Interviewer: The target is a ParB/Sulfiredoxin domain-containing protein from Bacillaceae. Its site spans helices, strands and loops, mixing charged and hydrophobic side chains, and the design is an 86-residue minibinder.

The target sequence is: MKKTDDVIAEFKAATNEKCTTYDLGIIQIDPERIIALSLEEEDINDDRKMRILKEKVEEYGWTNEGPFGFALLQFPNGDLAVTGGGNHRAYLSKELKKQGKLEFVKANVFKVVYTDRLPKDTLKRLNQLESIIDSESVEDEELLNDLIKQRHDILSNISQ

The starting binder is: SLEELIKKHEELADMGKEEIDIQELIEVAEKILELAEKSKLSPAQFLYRYDFAVEKGRGISSPEQFKRMQKIRMELARLVVRKSRE

Predicted complex (target, then binder):
């Protein structure tokens, strides 16, 4: 499999539209769509973590425990890449899918969305929110969380 | 490495309330924040886990330690937004 950083670099080189990521939360995904890992494949395909994971799956079947630990970046073409963690689950689920032993898994997916597709006034509001969020002027955690939620809601309109 | 520090943080956070070293937990989280600022990887996954560690520490950390934990949490949240734009 490719490295996530390489796939990101290729995507950025190929696109002219401005992008951001939108957190879809925990959703069902097809492991066959996973094309990249954040770690080297040879470092994770037969290590202690992989052996333990294989043993758990053999004993209990595939479980979707701790899906926030399984983080995927989704590109506009539907390809998925490990972005934060879950390299072992990504590798194993893909192998199990090839063997016909697994159909879908749950993971935390961050979808790449094109912000240039927002109405002009909405894009202006988004840029203002991002500027405020990035500033040190917001010292209250609850206010910061609310501003981030407002940004999330704006982005949800283009993720559909 | 960032992944090694995240693993260390999880191990520290999994310790019982009587055994947990809050100061070391904070220091590892600060190092994670520093490396995450330079990394292309989003710290969003770590932030989800970190929120549980902050809540666990609420009853056993000093006021100064808790303020440091909250400041780290706020900076991680800002960094998640910043990274999403990259």
């Amino acid at each position: 499999m490719k490295k996530t950083d390489d796939v990101i670099a290729e995507f950025k080189a190929a696109t002219n539209e401005k992008c951001t990521t939108y957190d879809l939360g925990i959703i069902q995904i097809d492991p066959e769509r996973i094309i990249a890992l954040s770690l080297e494949e040879e470092d994770i395909n037969d290590d202690r973590k992989m052996r333990i994971l294989k043993e758990k799956v053999e004993e209990y079947g595939w479980t979707n425990e701790g899906p926030f630990g399984f983080a995927l970046l989704q590109f506009p073409n539907g390809d998925l890449a490990v972005t934060g963690g879950g390299n072992h689950r990504a590798y194993l689920s893909k192998e199990l899918k090839k063997q016909g032993k697994l159909e879908f898994v749950k993971a935390n997916v961050f979808k790449v969305v094109y912000t240039d597709r927002l109405p002009k006034d909405t894009l202006k509001r988004l840029n203002q929110l991002e500027s405020i969020i990035d500033s040190e002027s917001v010292e209250d955690e609850e206010l910061l969380n609310d501003l981030i939620k407002q940004r999330h809601d704006i982005l949800s309109n283009i993720s559909q | 490495s960032l992944e090694e520090l995240i693993k260390k943080h999880e191990e520290l956070a999994d310790m019982g309330k009587e055994e947990i070293d809050i100061q070391e937990l904070i220091e590892v989280a600060e190092k994670i924040l520093e490396l995450a600022e330079k990394s292309k990887l989003s710290p969003a996954q770590f932030l989800y886990r970190y929120d549980f560690a902050v809540e666990k520490g609420r009853g056993i950390s000093s006021p100064e330690q808790f303020k440091r934990m909250q400041k780290i949490r706020m900076e991680l949240a800002r960094l998640v937004v910043r990274k999403s734009r990259e």

What kind of evidence do we have?

Designer: Every structure and binding outcome here is a computed prediction, with nothing measured.

Interviewer: The first trial changes the binder's aspartate 51 to asparagine. In helix 3, the aspartate has no lasting contact with the target. What happens?

Designer: The substitution comes out ahead in the prediction and becomes the current lead. Asn51 makes no lasting contact either, and the binder's Arg73 loses a hydrogen bond to the target's Asn145. Removing a negative charge may matter, but the contacts don't explain the gain.

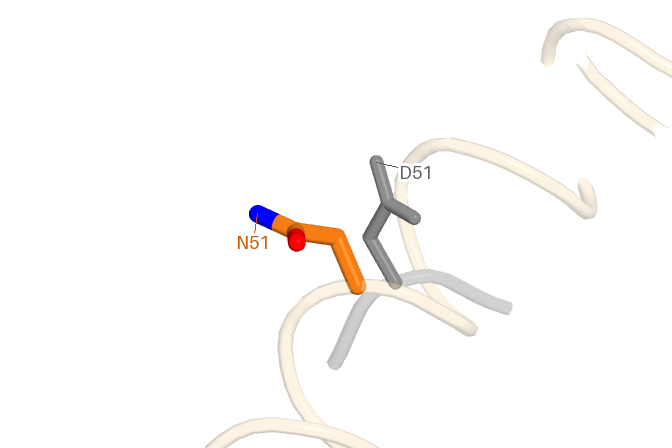
Aspartate 51 to asparagine, with the old side chain gray and the new one orange; target residues, blue in close-ups, are too distant to appear here. Throughout, dashed lines are the polar contacts of just the one model drawn; the discussion ignores those that don't recur across predictions.

Interviewer: Arg85, in the binder's closing loop, rests against the target's Glu130 and forms a salt bridge with it. What about arginine 85 to histidine?

Designer: It ranks lower, so arginine stays. His85 hydrogen-bonds to the target's Thr20 and Glu130. A short, rigid ring may fit this spot less well than a flexible chain.

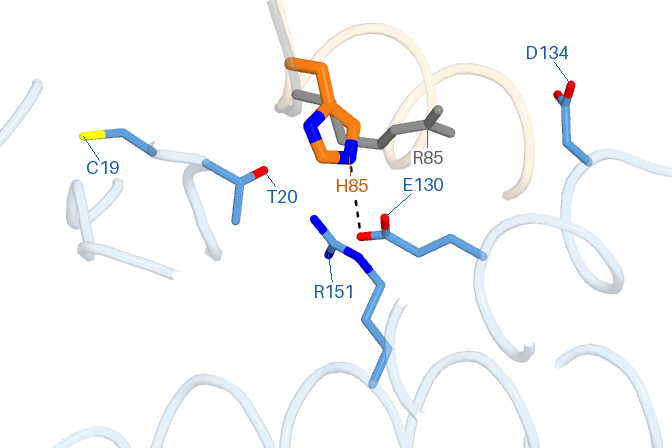
Arginine 85 to histidine, with the target's Thr20, Glu130 and Arg151.

Interviewer: And arginine 85 to lysine, keeping the positive charge that pairs with Glu130?

Designer: The prediction is essentially unchanged, and the current lead stands. Lys85 only grazes the target's Thr20, Glu130 and Arg151. Since the salt bridge disappears at no clear cost, it probably contributes little.

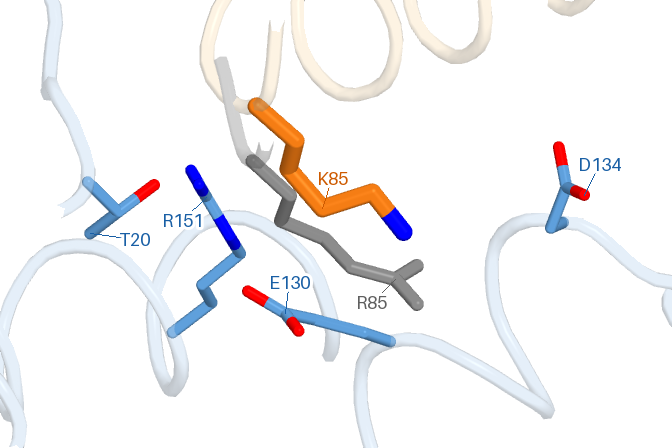
Arginine 85 to lysine, with the target's Thr20, Glu130 and Arg151.

Interviewer: In helix 3, the binder's Ala44 sits against the target's Phe110. How does alanine 44 to proline fare?

Designer: It is predicted to boost binding, and Pro44 joins Asn51 in the current lead. Proline keeps the Phe110 contact, while the binder's Arg82 gains packing against the target's Asp134. Proline is often comfortable near the start of a helix, so it may steady the backbone while offering the aromatic ring a nonpolar surface.

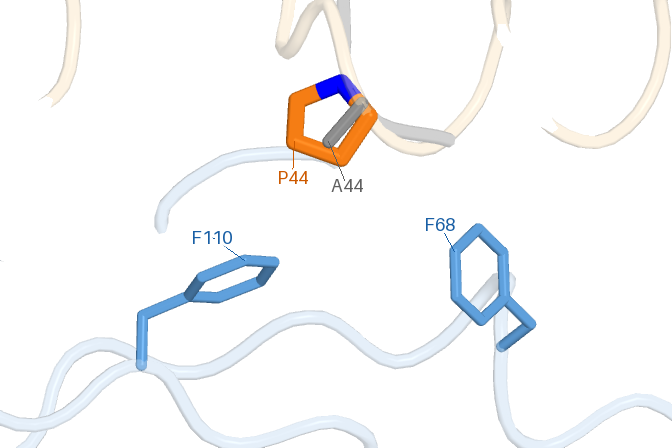
Alanine 44 to proline, beside the target's Phe68 and Phe110.

Interviewer: The binder's Gln70, in helix 4, hydrogen-bonds to the target's Glu141. What does glutamine 70 to phenylalanine do?

Designer: The predicted effect is negative. Phe70 finds no stable partner, although the binder's Ser84 picks up contact with the target's Thr21. The likely cost is replacing a hydrogen-bond donor with an oily ring beside a carboxylate.

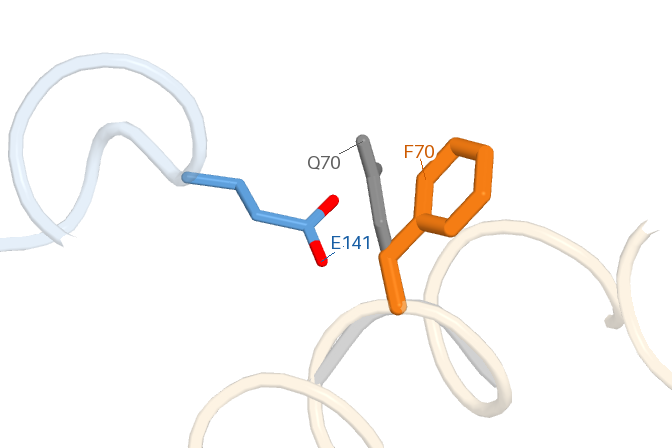
Glutamine 70 to phenylalanine, near the target's Glu141.

Interviewer: Back at the loop residue that pairs with the target's Glu130, what comes of arginine 85 to tryptophan?

Designer: That comes out behind in the prediction. Trp85 lies against the target's Phe11, Lys12, Thr21, Leu73, Phe75 and Val112. Meanwhile, the binder's Ser84 loses its backbone hydrogen bonds to the target's Thr20 and Thr21, gaining a different bond to Thr21, and the binder's Lys40 loses its salt bridge to the target's Asp5. Accommodating the large ring seems to disturb more than the new packing repays.

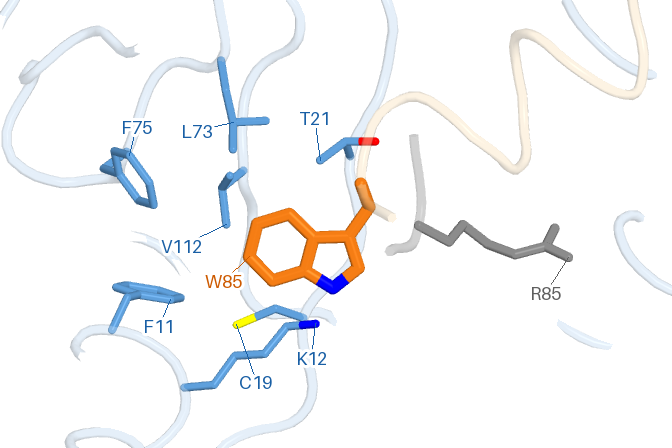
Arginine 85 to tryptophan, with the old binder overlaid on the new pose, among the target's Phe11, Lys12, Thr21, Leu73, Phe75 and Val112.

Interviewer: The binder's Ala77, in helix 4, just brushes the target's Leu144 and Ile148. What about alanine 77 to proline?

Designer: It ranks far lower, and the complex cannot be modelled reliably. Proline lacks the backbone hydrogen-bond donor needed within a helix, so it probably distorts helix 4, which holds much of the interface.

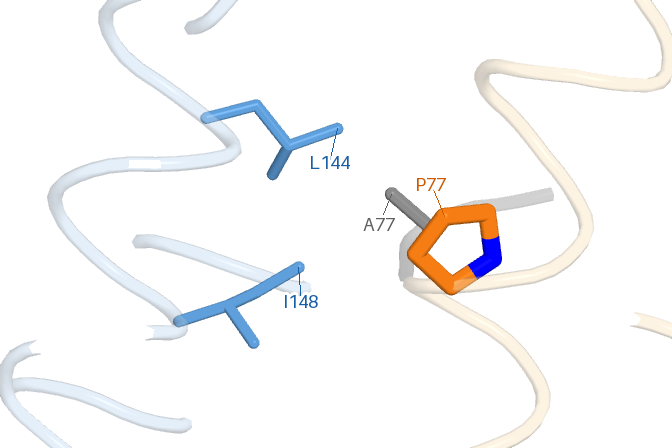
Alanine 77 to proline, with the target's Leu144 and Ile148.

Interviewer: On that same helix, Arg73 forms a salt bridge with the target's Glu141. How does arginine 73 to methionine compare?

Designer: It is expected to hurt badly. The binder's placement is too uncertain to read contacts from. Methionine is long but uncharged, which suggests that pairing with this acidic part of the target matters.

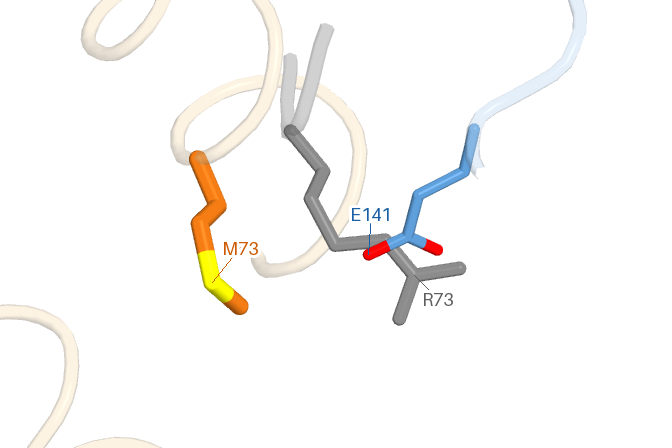
Arginine 73 to methionine, beside the target's Glu141.

Interviewer: Its neighbor Met74 nestles against the target's Glu139, Glu141 and Leu144. What happens with methionine 74 to isoleucine?

Designer: The predicted effect is strongly negative, and no dependable arrangement of the complex emerges. Isoleucine is also hydrophobic, but it is shorter and branches near the backbone, so it may not fit where methionine reaches.

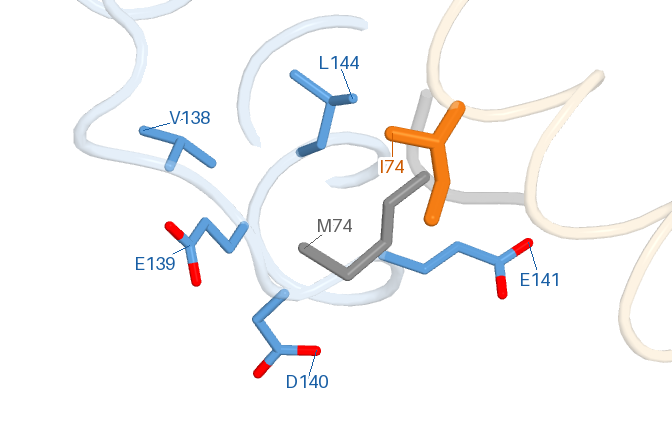
Methionine 74 to isoleucine, with the target's Glu139, Asp140, Glu141 and Leu144.

Interviewer: In helix 3, the binder's Tyr48 leans on the target's Phe68. What about tyrosine 48 to arginine?

Designer: The two rank about level, and tyrosine is retained. Arg48 also lies against Phe68. Its long chain and flat charged end can plausibly cover a ring much as tyrosine does.

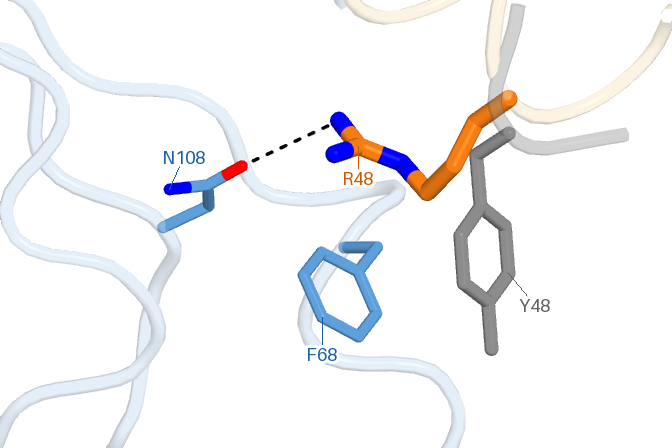
Tyrosine 48 to arginine, with the target's Phe68 and Asn108.

Interviewer: Gln45, on the same binder helix, also touches Phe68. Where does glutamine 45 to glutamate land?

Designer: Behind the current lead in the prediction. Glu45 contacts the target's Gly69 instead of Phe68. The shape hardly changes, so I infer that a negative charge is unwelcome beside this aromatic patch.

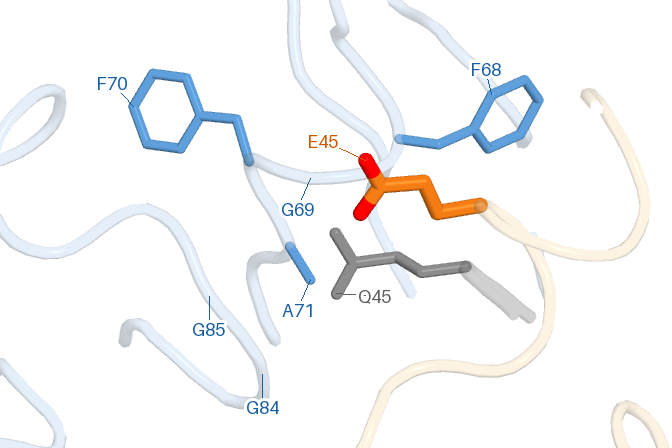
Glutamine 45 to glutamate, with the target's Phe68, Gly69 and Ala71.

Interviewer: Consider methionine 74 to leucine, at the position touching the target's Glu139, Glu141 and Leu144. What is the result?

Designer: It is predicted to diminish binding sharply, with no trustworthy placement for the binder. Leucine branches farther out than isoleucine, yet both fare poorly. Hydrophobicity alone seems insufficient here, and methionine's slender, flexible chain may be what fits.

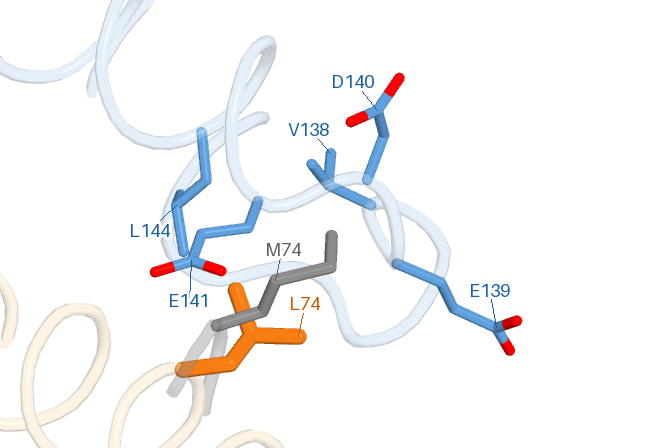
Methionine 74 to leucine, with the target's Glu139, Asp140, Glu141 and Leu144.

Interviewer: And tyrosine 48 to proline, where the binder's ring meets the target's Phe68?

Designer: That comes out far behind in the prediction. Pro48 still touches Phe68, but the salt bridge from the binder's Lys40 to the target's Asp5 is lost. Since arginine is tolerated here, proline straining helix 3 is a likelier cause than loss of the aromatic ring.

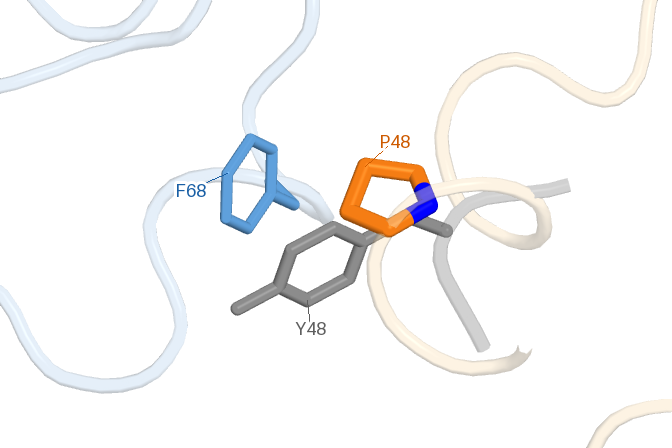
Tyrosine 48 to proline, beside the target's Phe68.

Interviewer: At the binder's tip, Glu86 hydrogen-bonds through its backbone to the target's Lys12. What does glutamate 86 to leucine do?

Designer: It ranks higher, and the current lead now carries Leu86 too. The leucine settles against the target's Phe11, Cys19, Thr21 and Val112 and makes a backbone-to-backbone hydrogen bond with Cys19. The binder's Arg85 loses its packing against Glu130 but keeps the salt bridge. Covering this largely nonpolar patch probably anchors the tail alongside the target's strand.

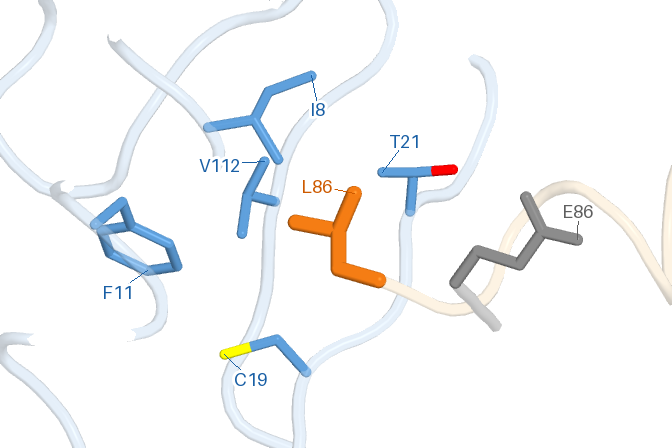
Glutamate 86 to leucine, among the target's Phe11, Cys19, Thr21 and Val112.

Interviewer: With that in place, arginine 85 to glutamate reverses the charge that pairs with the target's Glu130. What follows?

Designer: The predicted effect is about neutral, so arginine remains. Glu85 only skims the target's Lys18, Cys19 and Thr20, and the binder's Leu86 loses contact with Thr21. Elsewhere, the binder's Gln45 gains contact with the target's Ala71 and hydrogen bonds to the backbone of Gly69 and Gly85. These shifts may offset one another, but as with lysine, the Glu130 bridge looks dispensable.

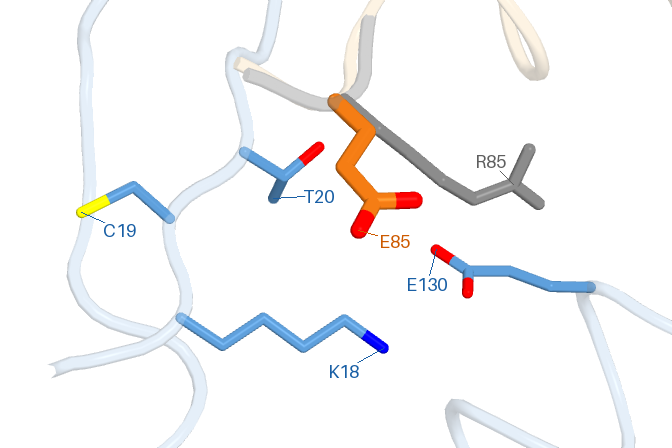
Arginine 85 to glutamate, with the target's Lys18, Cys19, Thr20 and Glu130.

Interviewer: The binder's Arg73 still pairs with the target's Glu141. How does arginine 73 to methionine fare now that Leu86 is present?

Designer: It again ranks far lower. Met73 makes only glancing contact with Glu141, and the salt bridge is gone. A large penalty in both backgrounds strengthens the inference that this charge pair matters.

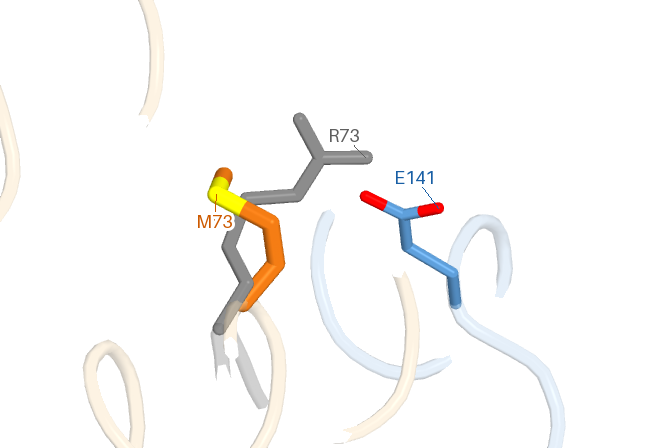
Arginine 73 to methionine, near the target's Glu141.

Interviewer: The binder's Leu86 touches the target's Phe11, Cys19, Thr21 and Val112 and bonds to the Cys19 backbone. What about leucine 86 to arginine?

Designer: The substitution is expected to hurt, so leucine stays. Arg86 gives up those contacts for a backbone hydrogen bond to the target's Lys12, like the original glutamate. The binder's Arg85 regains packing against Glu130, while its Ser84 loses a backbone hydrogen bond to Thr21. Both charges trail leucine, which points to a preference for a nonpolar side chain.

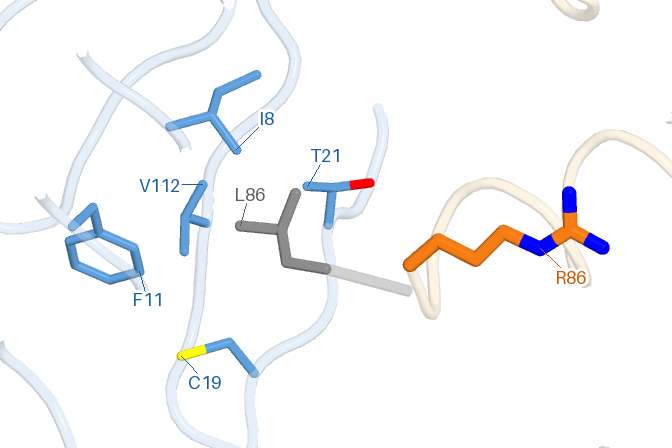
Leucine 86 to arginine, among the target's Phe11, Cys19, Thr21 and Val112.

Interviewer: Which design is best overall?

Designer: The one combining aspartate 51 to asparagine, alanine 44 to proline and glutamate 86 to leucine. It ranks far higher than the start, and its interface is predicted with confidence.

Its sequence is: SLEELIKKHEELADMGKEEIDIQELIEVAEKILELAEKSKLSPPQFLYRYNFAVEKGRGISSPEQFKRMQKIRMELARLVVRKSRL

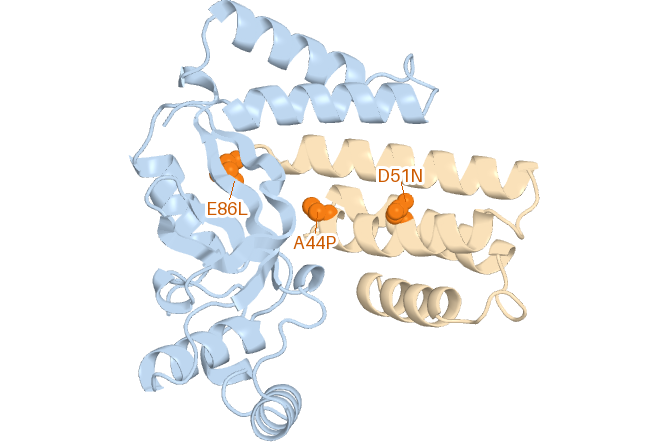
The whole final complex, with the target pale blue, the binder pale orange and the side chains that differ from the start as orange spheres.

Interviewer: What does this target want from a binder?

Designer: The predictions favor an unbroken helix 4, with positive Arg73 and polar Gln70 facing the target's Glu141, and unbranched Met74 against its acidic loop and Leu144. At the tail, they favor nonpolar Leu86 on the target's Phe11 and Val112. In helix 3, they favor Pro44 on the target's Phe110, neutral Gln45, and tyrosine or arginine at 48 against its Phe68. The binder's Asn51 is preferred for reasons that remain unclear.

Other modelled contacts are untested by substitution. The binder's Arg78 bonds to the target's backbone at Ile133, Ser135 and Val138, its Val81 covers Ile133 and Ile148, and its Ser84 bonds to Thr20, Thr21 and Arg151. Its Lys40 and Arg82 pair with the target's Asp5 and Asp134, respectively.

Interviewer: And what should a binder avoid?

Designer: The predictions weigh most heavily against proline within the helices at 48 or 77, branched replacements for Met74, and trading the charge at 73 for methionine. They also disfavor phenylalanine at 70, glutamate at 45 and either charge at 86. At 85, they favor a flexible side chain of either charge over the rings of histidine and tryptophan.